User: The target is a nuclear transport factor 2 family protein from Bacteroidota.

Target sequence: MKQLVFILSLLLSLSLHSQTENDKKEIKSIIKTIAEGWKERDVAKTTKHYDDKVDWTNAFGDRMQSKADLKTLLTEIYSLDFVMKGKSESQYKDINFLTPEIAIVRSKTVVKGQEWGDGTAMKDRHNHHLMVFQKKDKEWKVISHLISQAWIKK

Starting antibody Fv, numbered sequentially along each chain: VH: EVKLVESGGGLVKPGGSLKLSCAASGFFMSIYLMSWVRQTPEKRLEWVVSIEMLDRTNYLDSVKGRFTVSRDNARNILYLQMTSLRSEDTAMYFCARLEMPGQDSPEPSPVWGAGTSVTVSS VL: DVLMTQTPLSLPVSLGDQASISCRSSQTLLHSNGNNYLDWFLQKPGQSPKLLIYKASNRASGVPDRFSGSGSGTDFTLKISRVEAEDLGVYYCFQGLKYPITFGGGTKLEIK

This is the structural model for those sequences.
């Protein structure tokens, strides 16, 4: 009895660890796809893994409460060269599972080389991301995404 | 349809205060330069204030310290808080989406509201 | 500050006439990128200003080709080849190069 319970507990633990590592890979792949969508100005690619009812807020204070509204905003943003100038660099990504189906992601990106509309240099923008992922029907979706921006401290 | 609608104008005594609002539709004001431009009774146009992406602001010198521009990007509303009003502030106040000075844009598309009237009189 | 001087202040015309409006700036409006940051607006009675010409010589979308802009640096001209009734109103030049943004004093185009 005790030996069988121990063996079954060990097998369950190994299965959960393997599933967690696969889930991390999928979440990282989704984050990479979002970043590639921004770089390519591809709204469909950027929004592919957002939930239809995503709650999304950017560093400009725009809040979108659906994927359809987010697509409308991103279409406008991606058409403006001075908004899209600069390069985004990833600093870190921390993935924390609250349940097997809920993950919280904290990440940081830095936008360098962006300019104001008149061509004057903008300081580096430090963007902190809070993303909530939910696994629905064996697919991970972003259900909430908040972006907060800061300037570098002197 | 891209549209700007001003409100909040009226008659006020010298030294008084008013808050103007501008509701925007058909675009997201957060990523554009938004401006207040006034037209005096003599039909002169005078730029008053602009607010840029990420809330960098520029004011006409004669209104600095008396006027404050702000916006609520989530509601797509631009505001102008006016205090210490003077007779020379009497004008039609327009909300406008203008290009940033020196902006290199191949096809500018300025948008103006119909304006809201401010009269400063004893 | 960039001072914008428009002449004439009033321009009476007959329909079908050619009209010419001058705008002079106290500083050059020519940017190092090759653009002149001078625009022309028309304000018809009871309306807000509408863009006619941007960057000295480019017609805005929907503006008839009887409107043309020219000039560079500090001296700019708006011409209307054949004035129509819909062209009546006040014309303003506008500099979009630097803060404070400034307008010319206006030119009223009106029937003789």

Advisor: All structures and effects described here are computed, with each outcome resting on a model's assessment of the interface rather than on a measurement.

User: What does heavy-chain F28Y/S30P do?

Advisor: This mutant is predicted to bind far more weakly. In the parent, the starting design, CDR-H1's Phe28 lies against target Met64, Thr72, Leu73 and Glu76, while Ser30 hydrogen-bonds to target Asp62. Proline cannot donate that bond, but the mutant's placement is too uncertain to blame either change.

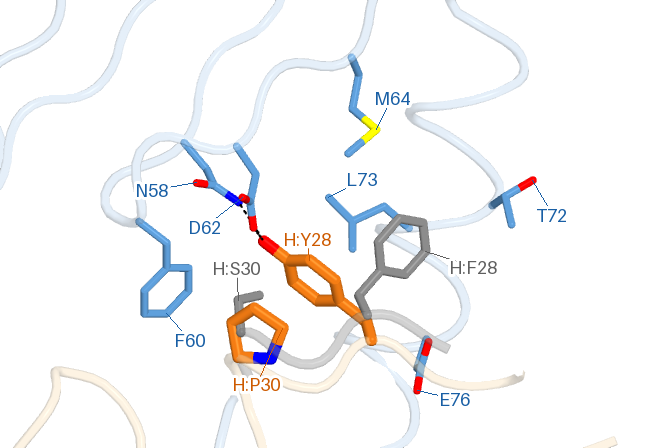
Heavy-chain F28Y/S30P near target Asp62, Met64 and Leu73, with old side chains gray, new ones orange and target residues blue. Only one of the repeated predictions is pictured each time, with dashes for its possible hydrogen bonds; only those that persist from model to model count as bonds in the text.

User: And heavy-chain F27L/S30E/Y32K?

Advisor: Predicted affinity decreases. Glu30 replaces the hydrogen bond to target Asp62 with a probably repulsive pairing of acids. Lys32 forms a salt bridge to target Glu76 but lacks tyrosine's contact with Leu80, and Leu27 loses a marginal touch on Glu76. Their separate effects are unknown.

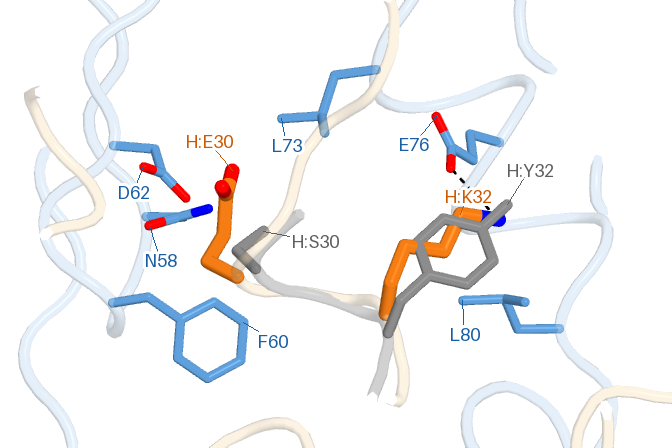
Heavy-chain S30E/Y32K with target Asp62, Glu76 and Leu80.

User: What about heavy-chain F28R alone?

Advisor: It is predicted to be deleterious. Arginine gains a salt bridge to target Asp62 and still reaches Met64 and Leu73, but loses Thr72 and Glu76, including a backbone hydrogen bond to the latter. The charge pair apparently cannot make up for the ring's fit.

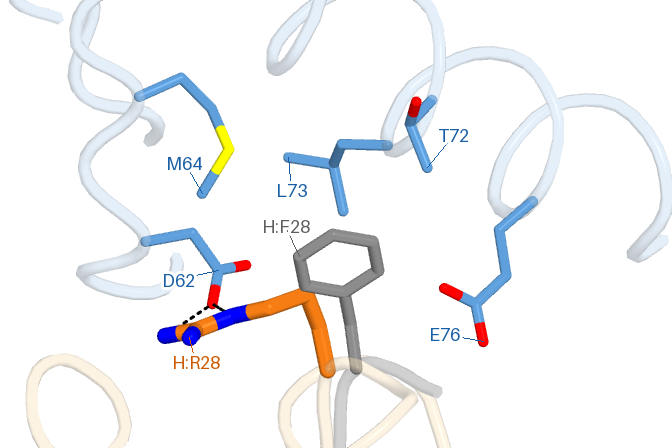
Heavy-chain F28R with target Asp62, Met64, Leu73 and Glu76.

User: And heavy-chain F28I?

Advisor: This mutant is predicted to bind worse. Of phenylalanine's target partners, isoleucine keeps only Leu73. As with arginine, heavy-chain Tyr32 also loses target Leu80. Being hydrophobic seems insufficient here, and the broad ring may help seat the loop.

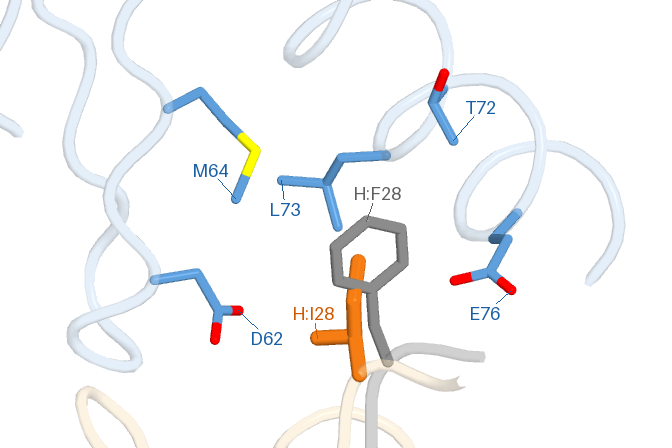
Heavy-chain F28I with target Met64, Thr72, Leu73 and Glu76.

User: What happens with heavy-chain G102Q, in CDR-H3?

Advisor: Predicted affinity increases, and this mutant becomes the parent. Glycine only grazes target Gly117 and Asp118, whereas glutamine hydrogen-bonds to Lys85 and Glu115 and rests against Gly117 and Gly119. An amide both donates and accepts hydrogen bonds, which probably suits these oppositely charged partners. Heavy-chain Glu52 also gains contact with target Trp116 and a hydrogen bond to the Gly117 backbone.

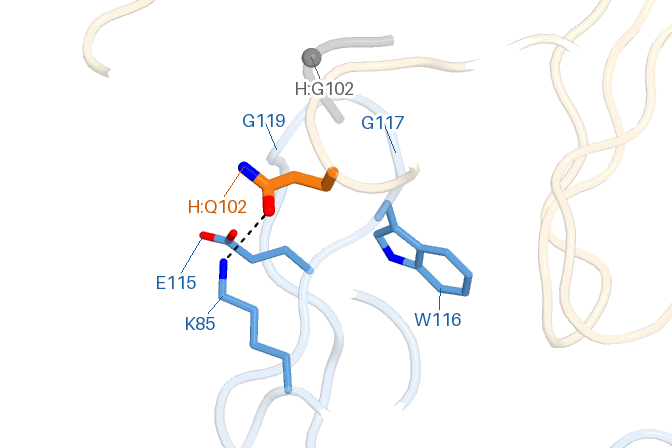
Heavy-chain G102Q with target Lys85, Glu115 and Gly117, the old binder superposed on the new pose.

User: What about heavy-chain I31Y/Q102N/S105R?

Advisor: The combination is predicted to be beneficial and is carried forward. Tyr31 keeps isoleucine's contacts with target Phe60 and Ile77, trades Glu76 and Leu80 for Leu73 and Val83, and hydrogen-bonds to Asn58. Its ring and hydroxyl seem suited to a hydrophobic patch with a polar edge.

The shorter Asn102 gives up target Lys85, keeps a bond to Glu115 and adds backbone bonds with Trp116 and Gly117. Arg105 just brushes target Leu80, where serine has no lasting contact. This mutant cannot apportion the credit.

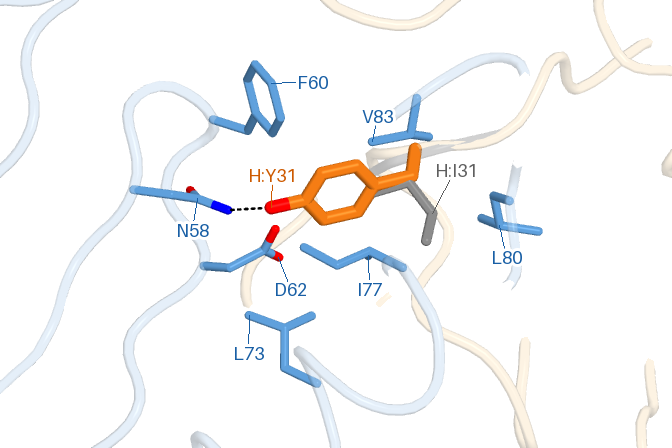
Heavy-chain I31Y with target Asn58, Phe60, Leu73, Ile77 and Val83.

User: And heavy-chain E52K, in CDR-H2?

Advisor: It is predicted to be strongly deleterious. The parent's Glu52 lies against target Trp116 and hydrogen-bonds to the Gly117 backbone. Lysine's amine cannot accept a hydrogen bond, a possible cause, though the mutant has no reliable pose to confirm it.

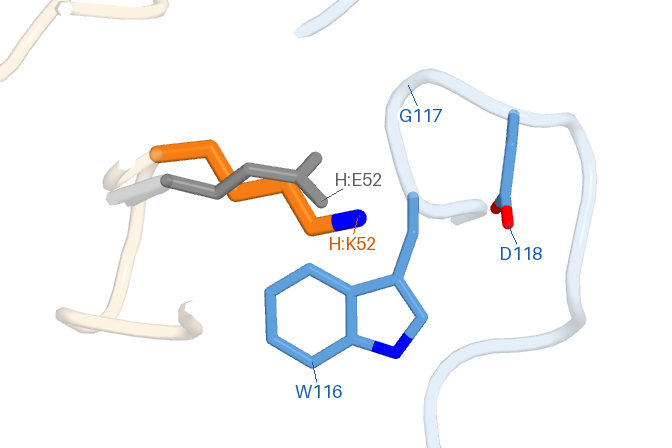
Heavy-chain E52K with target Trp116, Gly117 and Asp118, the mutant superposed on the parent's pose.

User: How does heavy-chain S30F fare?

Advisor: Predicted affinity decreases sharply. Phenylalanine touches target Phe60, as serine does, but cannot hydrogen-bond to Asp62. Heavy-chain Phe28 also loses target Met64, and heavy-chain Asn73 loses its bond to the target's Phe60 backbone. A small hydrogen-bond donor seems to fit best, consistent with the proline and glutamate mutants.

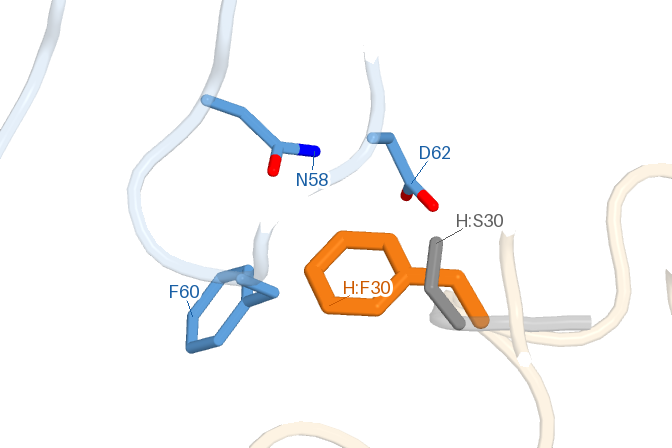
Heavy-chain S30F with target Asn58, Phe60 and Asp62.

User: What about heavy-chain M100V/Q103P with light-chain L97Y?

Advisor: Together they are predicted to bind much worse. Val100 keeps target Gly117 but loses Asp118, Pro103 loses glutamine's contacts with target Phe82 and Gly117, and light-chain Tyr97 loses leucine's faint touch on Asp118. Heavy-chain Asn102 also loses its bonds to the target backbone, while heavy-chain Asp104 nears the like-charged target Asp81. CDR-H3 may be reshaped, though no single change can be blamed.

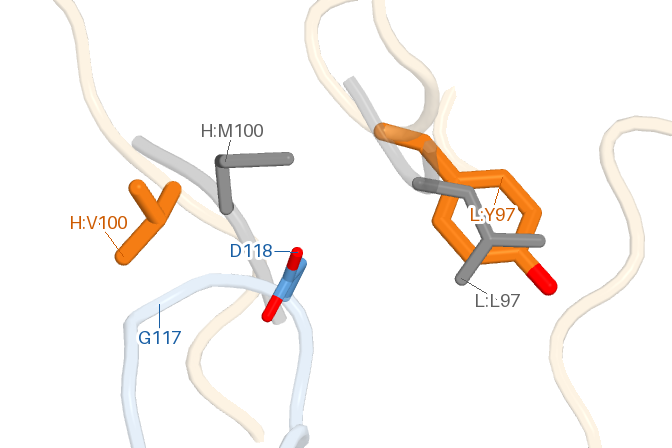
Heavy-chain M100V and light-chain L97Y with target Gly117 and Asp118.

User: And heavy-chain L54F/P101R?

Advisor: This mutant is predicted to bind more tightly and becomes the parent. Phe54 retains leucine's contacts with target Phe60, Arg125, Gln149 and Trp151 and adds Trp116 and Met122, plausibly filling this aromatic-rich site better. Where proline skims target Gly117, Arg101 forms a salt bridge to Glu115, although it also approaches the positive Lys85. Either change could be responsible.

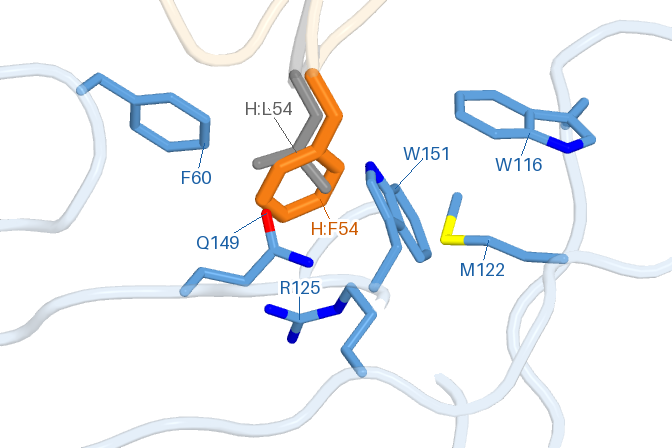
Heavy-chain L54F with target Phe60, Trp116, Met122 and Trp151.

User: What does heavy-chain Y31I/R56Y with light-chain Y99L do?

Advisor: Predicted affinity decreases. Restoring Ile31 recovers target Glu76 and Leu80 but forfeits Leu73, Val83 and the hydrogen bond to Asn58. Tyr56 stays against target Trp116 without arginine's salt bridge to Asp118, while light-chain Leu99 touches Asp118 as tyrosine does. Either lost polar interaction could contribute.

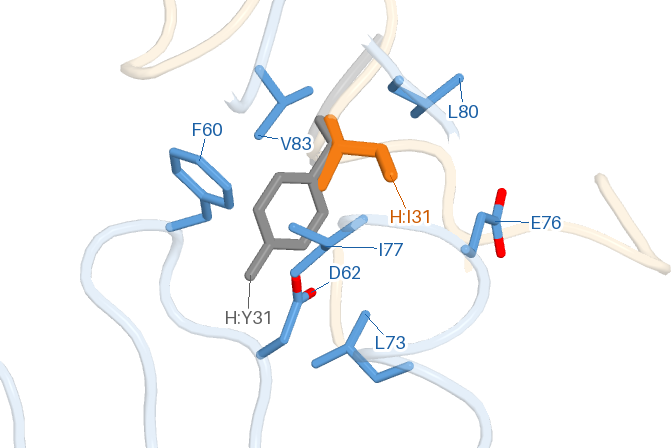
Heavy-chain Y31I with target Phe60, Leu73, Ile77 and Val83.

User: And heavy-chain R101M?

Advisor: It is predicted to be neutral, so the parent keeps Arg101. Methionine only grazes target Gly117, Asp118 and Gly119, losing both the salt bridge to Glu115 and the proximity to Lys85. Attraction and repulsion may roughly cancel for arginine, which suggests that heavy-chain Phe54 supplies the earlier gain.

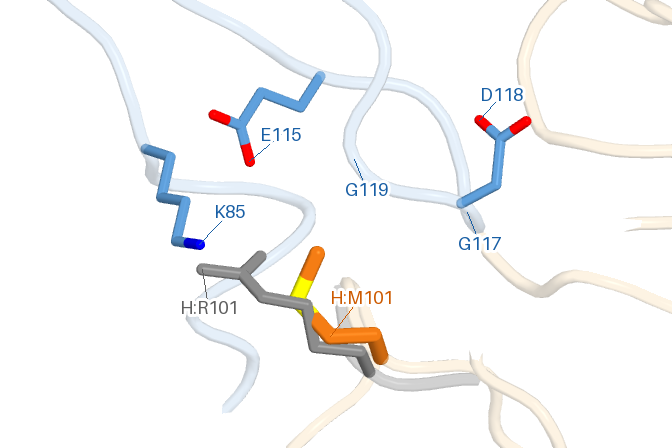
Heavy-chain R101M with target Lys85, Glu115 and Gly117.

User: What about heavy-chain Y31D?

Advisor: The mutant is predicted to bind far more weakly, and the model cannot place it with confidence. Aspartate removes the ring that meets target Phe60, Leu73, Ile77 and Val83. A charge in that hydrophobic patch, near the target's acidic Asp62 and Glu76, is probably costly.

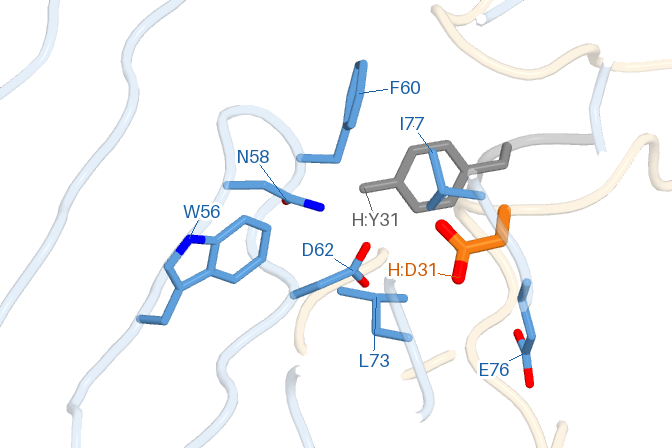
Heavy-chain Y31D with target Phe60, Asp62, Leu73, Glu76 and Ile77.

User: And heavy-chain R56T/R105G?

Advisor: Predicted affinity is essentially unchanged, and the parent stays. Thr56 keeps contact with target Trp116 but loses the Asp118 salt bridge, and Gly105 loses arginine's contact with target Leu80. Heavy-chain Phe54 also slips from target Trp116 and Met122, while heavy-chain Arg101 gains a backbone bond with target Gly117, perhaps compensating. Neither replaced arginine appears essential.

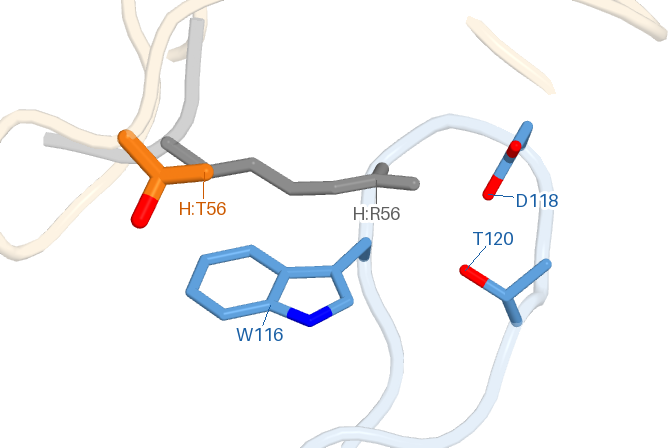
Heavy-chain R56T with target Trp116, Asp118 and Thr120.

User: Which design is best overall?

Advisor: The current parent, carrying heavy-chain I31Y/L54F/P101R/G102N/S105R. It has a confidently modelled interface and is predicted to bind far more tightly than the starting design.

Final sequence: VH: EVKLVESGGGLVKPGGSLKLSCAASGFFMSYYLMSWVRQTPEKRLEWVVSIEMFDRTNYLDSVKGRFTVSRDNARNILYLQMTSLRSEDTAMYFCARLEMRNQDRPEPSPVWGAGTSVTVSS VL: DVLMTQTPLSLPVSLGDQASISCRSSQTLLHSNGNNYLDWFLQKPGQSPKLLIYKASNRASGVPDRFSGSGSGTDFTLKISRVEAEDLGVYYCFQGLKYPITFGGGTKLEIK

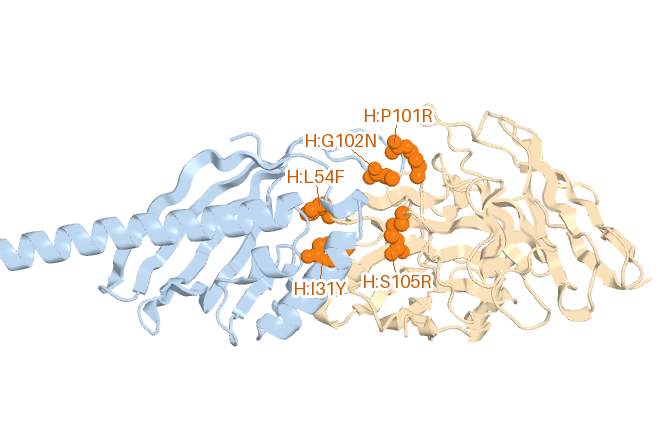
The final complex, target pale blue and binder pale orange, with side chains that differ from the start as orange spheres.

User: What does this target want from a binder?

Advisor: The predictions favor aromatic rings on its hydrophobic patches: heavy-chain Phe28 against target Met64 and Leu73, heavy-chain Tyr31 among target Phe60, Ile77 and Val83 with a bond to Asn58, and probably heavy-chain Phe54 beside target Trp116 and Trp151.

Around these, they favor well-placed hydrogen bonds: a small donor at heavy-chain 30 for target Asp62, glutamate at heavy-chain 52 for the target's Gly117 backbone, and an amide at heavy-chain 102 for the target loop from Glu115 to Gly117. The salt bridges from heavy-chain 56 and 101 look dispensable.

On the heavy chain, the predictions argue against losing the ring at 28, adding bulk at 30, placing an acid at 31 or reversing the charge at 52. Proline at 30 or 103 is also suspect, though each appears only alongside other changes.